# Side-chain swaps in a minibinder against a DUF6879 protein

The target is a DUF6879 domain-containing protein from Actinomycetes, possibly just one domain of it: MKPPAREPLSRARRTAIHLEVRDQYASTDPDFLEWREGRRTFTPDNRADWWEGWHETVQAAVSRGVSVRRARVVSEPLTEYVRWEHAYAVTNIAAGEDVRWLPRRHAKDLAVPAVDFWVFDGELALFHHFSGDGVLTEREYVNDATLAAWCIAAFNSVWERATPHEEYKPV

The starting design is a 74-residue minibinder: SREEEQREIARRVLAGLMAEKRGGPGPSEEDQAALRAMSIDERIAALEVLERESHSDAVIDFIDRMIEAVEAER

The predicted pose of the binder on its target:
Amino acid sequence: MKPPAREPLSRARRTAIHLEVRDQYASTDPDFLEWREGRRTFTPDNRADWWEGWHETVQAAVSRGVSVRRARVVSEPLTEYVRWEHAYAVTNIAAGEDVRWLPRRHAKDLAVPAVDFWVFDGELALFHHFSGDGVLTEREYVNDATLAAWCIAAFNSVWERATPHEEYKPV
Amino acid sequence: SREEEQREIARRVLAGLMAEKRGGPGPSEEDQAALRAMSIDERIAALEVLERESHSDAVIDFIDRMIEAVEAER
Repeated sequence: MKPPAREPLSRARRTAIHLEVRDQYASTDPDFLEWREGRRTFTPDNRADWWEGWHETVQAAVSRGVSVRRARVVSEPLTEYVRWEHAYAVTNIAAGEDVRWLPRRHAKDLAVPAVDFWVFDGELALFHHFSGDGVLTEREYVNDATLAAWCIAAFNSVWERATPHEEYKPV
Repeated sequence: SREEEQREIARRVLAGLMAEKRGGPGPSEEDQAALRAMSIDERIAALEVLERESHSDAVIDFIDRMIEAVEAER
């Protein structure tokens, strides 16, 4: 499979944006399973327990001046998986990501793309394709300025309406 | 099936390695030996299935680094 977002993020110079639009992902991630069983929490106070290579990559990018933004479009009440993503988002923020949430009911007049994506430096798009059951089937990289601009416009329409993580009260 | 068993072994090793970082016991010797007994291609295939069932950037990064280490054995 093509490389994950860590690869282009480690080379990014200006911006990285990520739009996530699914309510369900198939996951066997150890952190998720432990949290689901009530065996893990994620706070600034236990950073040594959850700080990983991804967080190092984000921190290095932000230190270079890269703006890293993540927007999640979600249906409420949240699924269990999205509740976990919400509990975990403190770790993304600690690394330097800016994270926002948009309930889908507030997006009825937006053209929200159906496929999760990253865009790096306004030019390189990474699409995550999932099966109906939420299994990742493909990473697709496209270096096309027109497609990137379309993705950025869609992301911005969500971003402008979305609530910062610290202010978002999930239901 | 053999592929399902290999995937389950790889999943337990992944979980053990991540827990070990937090002072946990790490993966069992039995599971580590079973993983090493797989061919390089079998180990990569099992790890790639785990990656497809992963959405945490931190876990994906961990799996990707495991795949890189296995590739280096070629």

The site is a mix of helices, loops and strands. The binder's first helix lies over target Pro30 and reaches Glu34 and Glu52. Its third helix ends against target Thr28 and Leu136, and the following loop meets target Tyr25, Asp29 and Tyr81. Its fourth helix runs past target Trp54, Arg70 and Arg6.

All structures and binding effects here come from computation, not experiment. Each variant is built on the best design so far and compared with it.

## 1. K21N/R22L

Predicted binding is weaker with K21N/R22L. Both swaps remove positive charge from the first helix. Binder Lys21 forms a salt bridge with target Glu52 and a hydrogen bond to the Trp51 backbone, whereas asparagine only grazes Glu52. Leucine at 22 rests against target Asp49 and Trp50 but gives up arginine's salt bridge to Glu34. The lost charge pairing probably matters, though the two effects cannot be separated here.

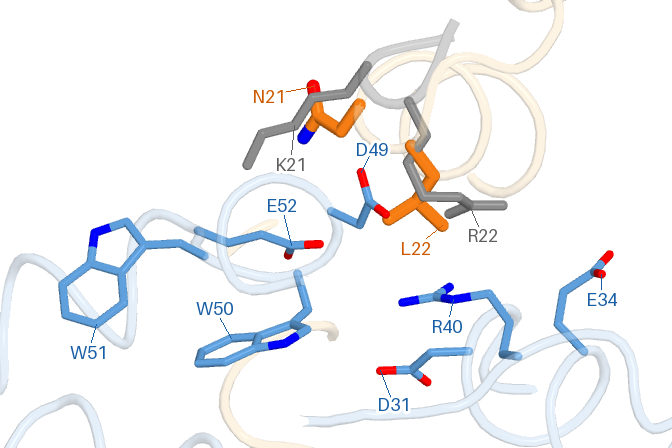
K21N/R22L near target Glu34, Asp49, Trp51 and Glu52, with old side chains in gray, new ones in orange and target residues in blue. Each close-up shows one of several predicted models, with close polar atoms joined by dashes; only those that persist from model to model count as bonds in the text.

## 2. E48L/L50Y

E48L/L50Y is predicted to impair binding. In the third helix, binder Glu48 only brushes target Met1, and leucine finds no lasting partner. Tyrosine at 50 engages target Thr28 more than leucine does, adding a hydrogen bond to its backbone, while binder Arg11 loses its hold on that threonine. The tyrosine may merely trade one contact for another, but the cause of the decline is unclear.

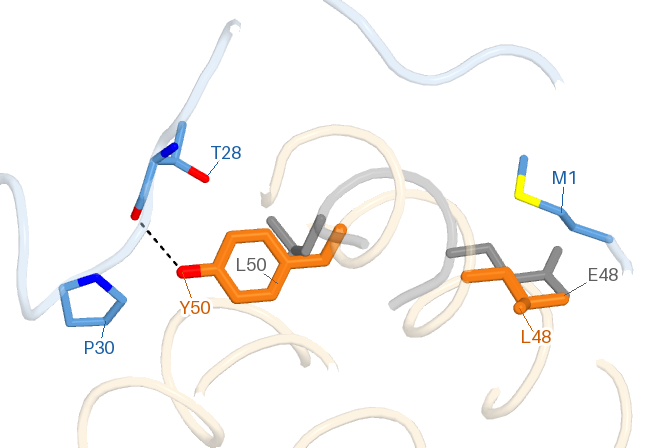
E48L/L50Y with target Met1, Thr28 and Pro30.

## 3. D57E

D57E leaves predicted binding about the same. At the start of the binder's fourth helix, either acid lies against target Trp54 and forms a salt bridge with Arg70, so there seems to be room for the extra methylene. The starting design stays in place.

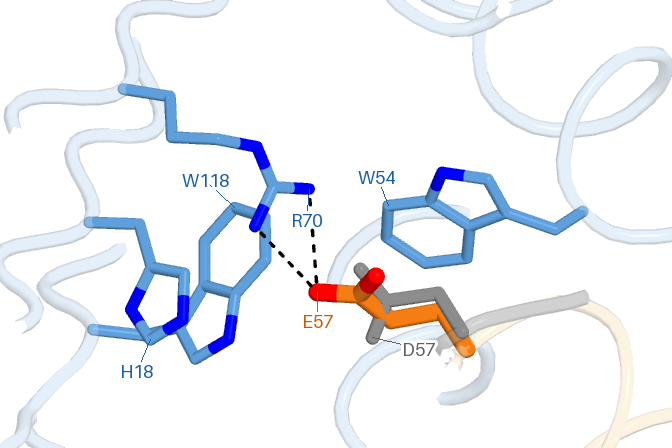
D57E among target His18, Trp54, Arg70 and Trp118.

## 4. E51M

With E51M, expected affinity is essentially unchanged. Binder Glu51, in the third helix, pairs with target Arg139, and methionine lies against the same arginine without a charge. Nonpolar contact may make up for the salt bridge, or the bridge may contribute little. The swap is not kept.

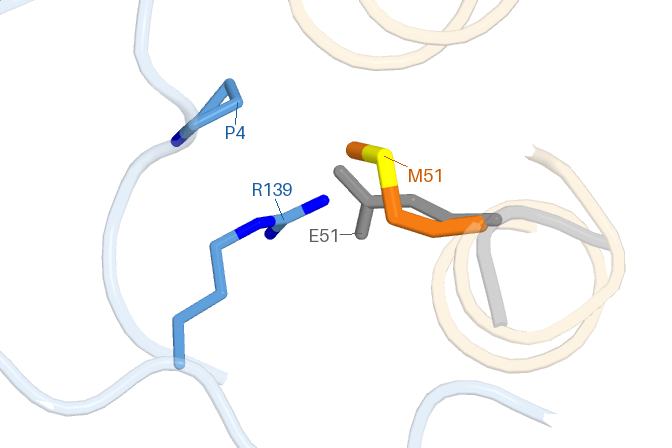
E51M beside target Pro4 and Arg139.

## 5. L14M/R65L

The L14M/R65L variant is predicted to bind worse. Methionine at 14 covers target Pro30 as leucine does. In the fourth helix, binder Arg65 sits near the like charge of target Arg6, and leucine removes that apparent repulsion while scarcely reaching the target. On paper this looks harmless, so the contacts do not account for the result.

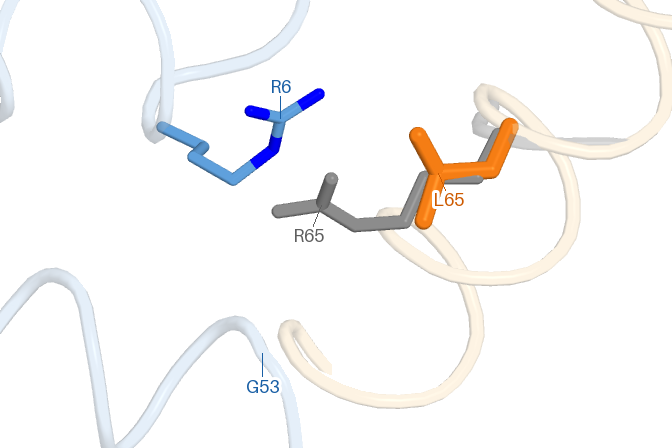
R65L near target Arg6 and Gly53.

## 6. E53H

E53H is predicted to improve binding. Binder residue 53, at the end of the third helix, keeps its backbone hydrogen bond to target Thr28, and the histidine ring adds contact with target Val135. A largely neutral ring plausibly suits a valine neighbor better than a carboxylate does. Although binder Arg11 slips off Thr28, this becomes the best design so far.

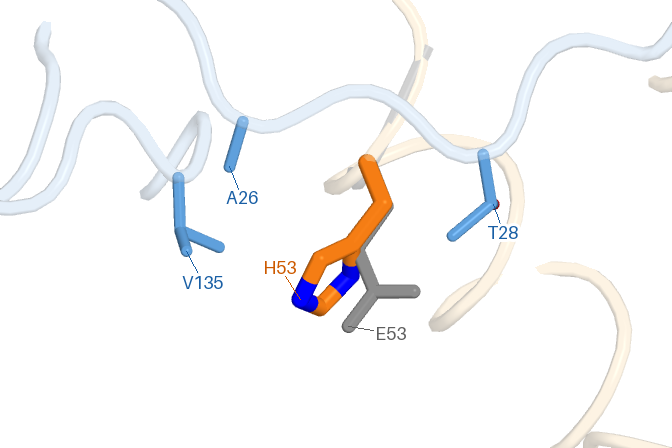
E53H with target Ala26, Thr28 and Val135.

## 7. R11K

R11K makes no appreciable difference to predicted binding. Binder Arg11, in the first helix, now only skims target Thr28 and Leu33, and lysine skims Thr28 alone. The charge is conserved and there is little contact to lose. Arginine stays.

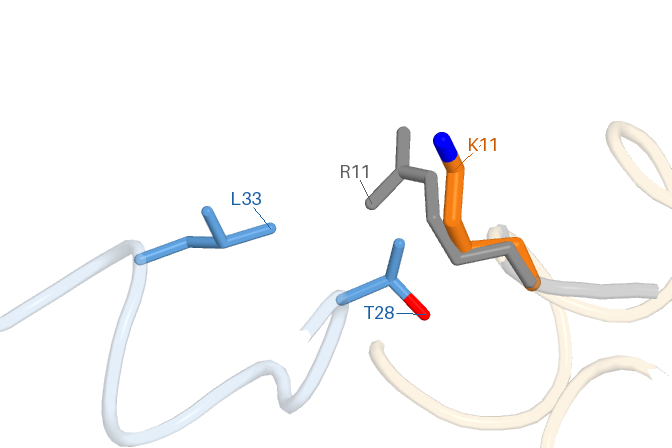
R11K near target Thr28 and Leu33.

## 8. K21N

On its own, K21N is expected neither to help nor to hurt, and it is not kept. The salt bridge from binder Lys21 to target Glu52 becomes a hydrogen bond from asparagine, so a neutral donor seems sufficient. This points to R22L as the likelier problem in variant 1, although that variant lacked His53 and its asparagine made no such bond.

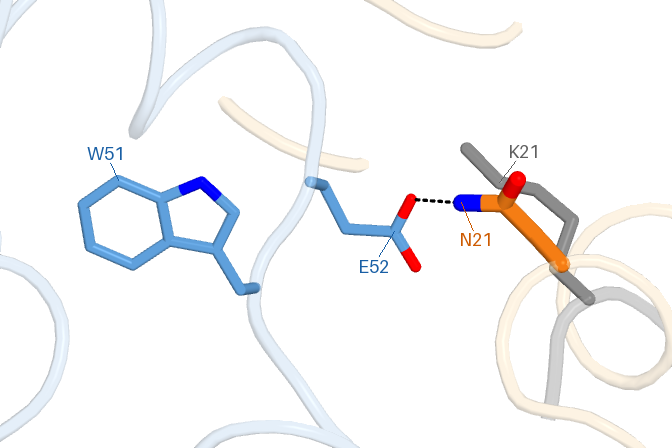
K21N beside target Trp51 and Glu52.

## 9. R22E/H55M

Predicted binding is far weaker with R22E/H55M. Glutamate at 22 trades the salt bridge to target Glu34 for one to Arg40, but brings negative charge close to target Asp49. In the binder's loop, methionine at 55 fits against target Tyr25, Tyr81 and Phe130, yet loses histidine's hydrogen bond to Glu20. Either swap could leave a target carboxylate poorly partnered, and both may contribute.

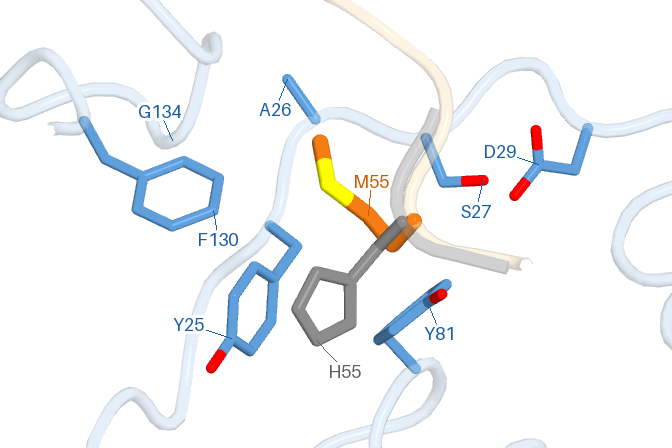
H55M among target Tyr25, Asp29, Tyr81 and Phe130.

## 10. D57E/D64A

D57E/D64A is expected to enhance affinity, and both swaps join E53H in the best design so far. Binder Glu57 keeps the contacts with target Trp54 and Arg70. Alanine at 64 gives up aspartate's contact with target Pro4 and salt bridge to Arg6, and the backbones of binder residues 55 and 56 lose their hydrogen bonds to target Asp29.

These losses do not explain a gain. D57E made little difference in the starting design, which hints at D64A, perhaps because alanine favors a helix more than aspartate does. However, D64A is never tried alone.

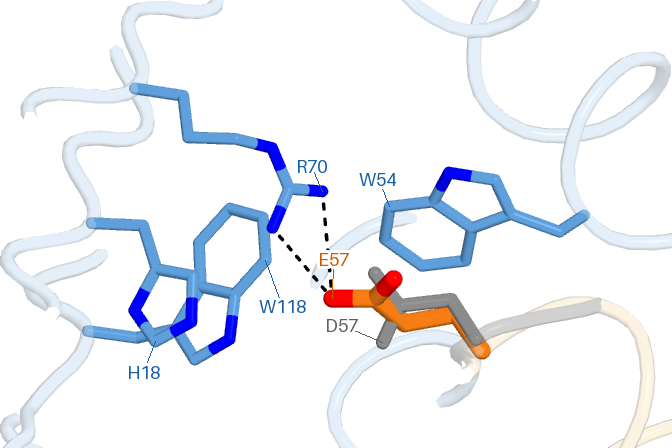
D57E in this variant, with target His18, Trp54, Arg70 and Trp118.

## 11. G24L/A58P

Predicted binding holds roughly steady with G24L/A58P. Binder position 24, in a loop, has no stable target contact as either residue. Proline at 58 keeps alanine's contact with target Glu52 and adds Trp54, and the first turn of a helix often tolerates proline. Elsewhere, binder His53 gains contact with target Ala26 and Thr28 while Met18 leaves Pro30, so gains and losses may cancel. Neither swap is carried forward.

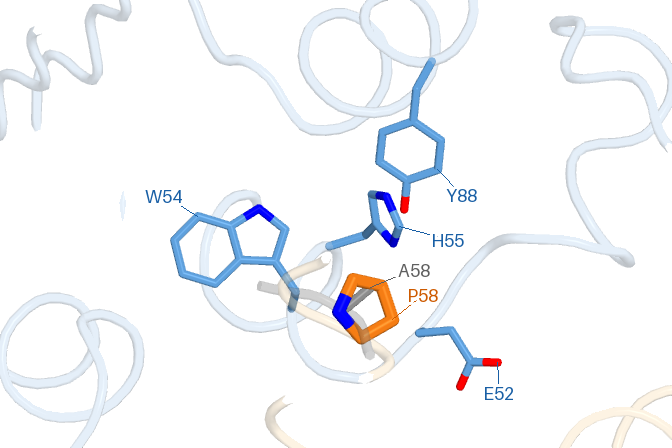
A58P near target Glu52, Trp54, His55 and Tyr88.

## 12. V59G/F62E

V59G/F62E is expected to reduce affinity sharply. In the fourth helix, binder Val59 rests on target Asp29 and Phe62 on target Glu52, and neither replacement maintains a contact. Glycine removes the side chain and tends to loosen a helix, while glutamate puts negative charge near an acid. Binder Lys21 and His55 also lose hydrogen bonds to the target, suggesting a disturbance beyond the swapped positions.

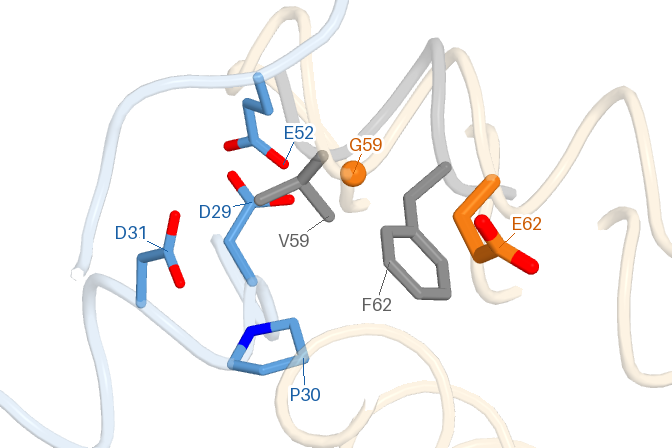
V59G/F62E with target Asp29, Pro30, Asp31 and Glu52.

## 13. L14M/K21L

The prediction for L14M/K21L is weaker binding. Methionine at 14 again covers target Pro30. Leucine at 21 loses lysine's salt bridge to target Glu52 and hydrogen bond to the Trp51 backbone. Since asparagine was tolerated, the position may need a donor more than a charge. L14M also appears in variant 5, however, and could share the blame.

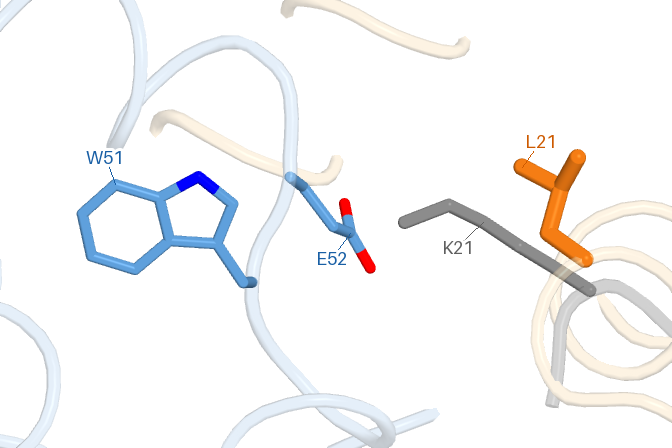
K21L beside target Trp51 and Glu52.

## 14. R7Y/D61E

R7Y/D61E is expected to hurt binding. Binder Arg7, in the first helix, has no regular partner, whereas tyrosine hydrogen-bonds to target Thr28. Glutamate at 61 preserves aspartate's salt bridge to target Arg6 and contact with Gly53, and adds a hydrogen bond to the Trp54 backbone. The contacts look richer, so they offer no explanation for the decline.

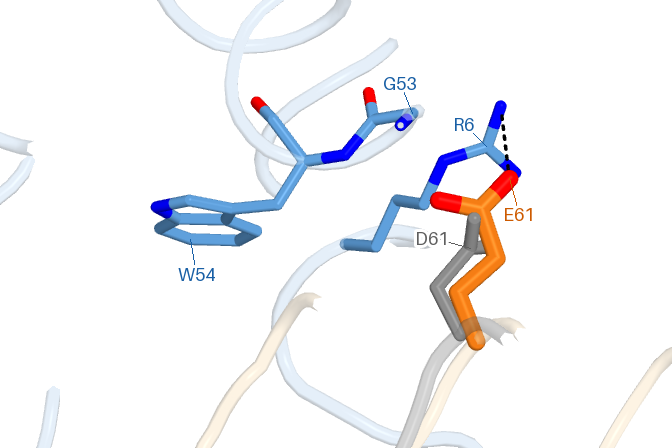
D61E with target Arg6, Gly53 and Trp54.

## 15. H55R

H55R is predicted to bind worse. In the best design so far, binder His55 sits among target Tyr25, Tyr81 and Phe130 and hydrogen-bonds to Glu20 and Glu85. Arginine keeps the aromatic contacts and forms a salt bridge with target Asp116, but loses the bonds to the glutamates. The pocket seems to prefer histidine's compact polar ring, which also fits the result with methionine in variant 9.

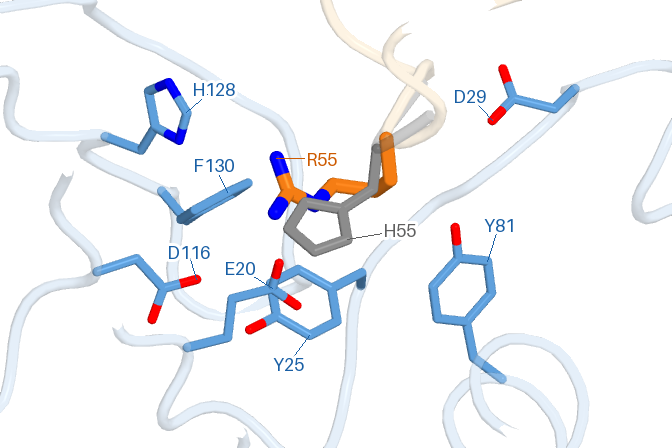
H55R among target Glu20, Tyr25, Tyr81, Asp116 and Phe130.

## 16. R11L/A58F

R11L/A58F is predicted to impair binding. Binder Arg11 lies against target Leu33 in this design, and leucine shifts to Thr28 and Pro30. Phenylalanine at 58 touches target Glu52, as alanine does, without gaining a partner. The ring may be too bulky where alanine and proline fit, but the loss of arginine could also matter.

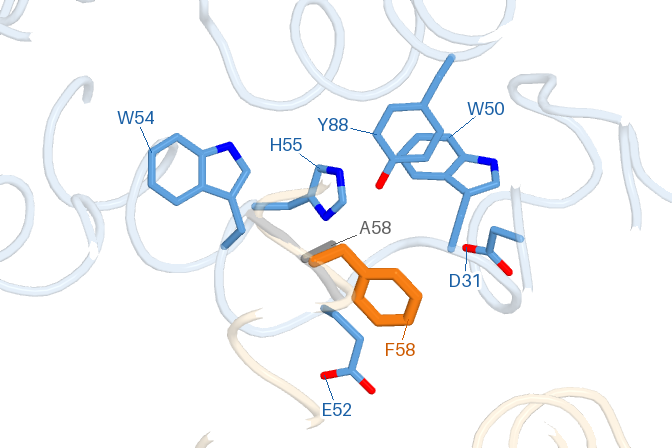
A58F near target Asp31, Glu52, Trp54 and Tyr88.

## The best design and what the target wants

The best design overall is variant 10, carrying E53H/D57E/D64A: SREEEQREIARRVLAGLMAEKRGGPGPSEEDQAALRAMSIDERIAALEVLERHSHSEAVIDFIARMIEAVEAER

It is predicted to bind better than the starting design, and its interface is modelled with confidence.

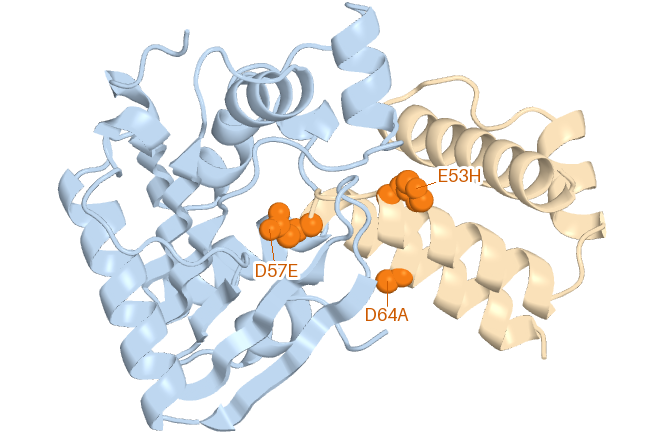
The final complex, with the target in pale blue, the binder in pale orange and the side chains changed from the start as orange spheres.

The predictions favor histidine on both sides of binder Ser54, which hydrogen-bonds to target Asp29. His53 lies against target Val135, and His55 supplies a polar ring to the pocket formed by target Tyr25, Tyr81, Phe130, Glu20 and Glu85. These preferences have the most direct support, since each was examined with a single swap.

In the binder's first helix, the modelled interface uses nonpolar residues at 14, 15 and 18 over target Pro30. Paired swaps suggest keeping a hydrogen-bond donor at 21 for target Glu52 and arginine at 22 for Glu34. In the fourth helix, the favored arrangement has acids at 57 and 61 facing target Arg70 and Arg6, a compact residue at 58, hydrophobic Val59 and Phe62, and alanine at 64 alongside Glu57. The salt bridges from binder positions 51 and 64 appear dispensable.

The predictions argue most strongly against R22E/H55M and V59G/F62E, which both place an acid near target carboxylates while removing a well-seated side chain. They also caution against adding bulk just to gain contacts, since the variants with new tyrosines at 7 or 50 make extra hydrogen bonds and are still expected to bind worse.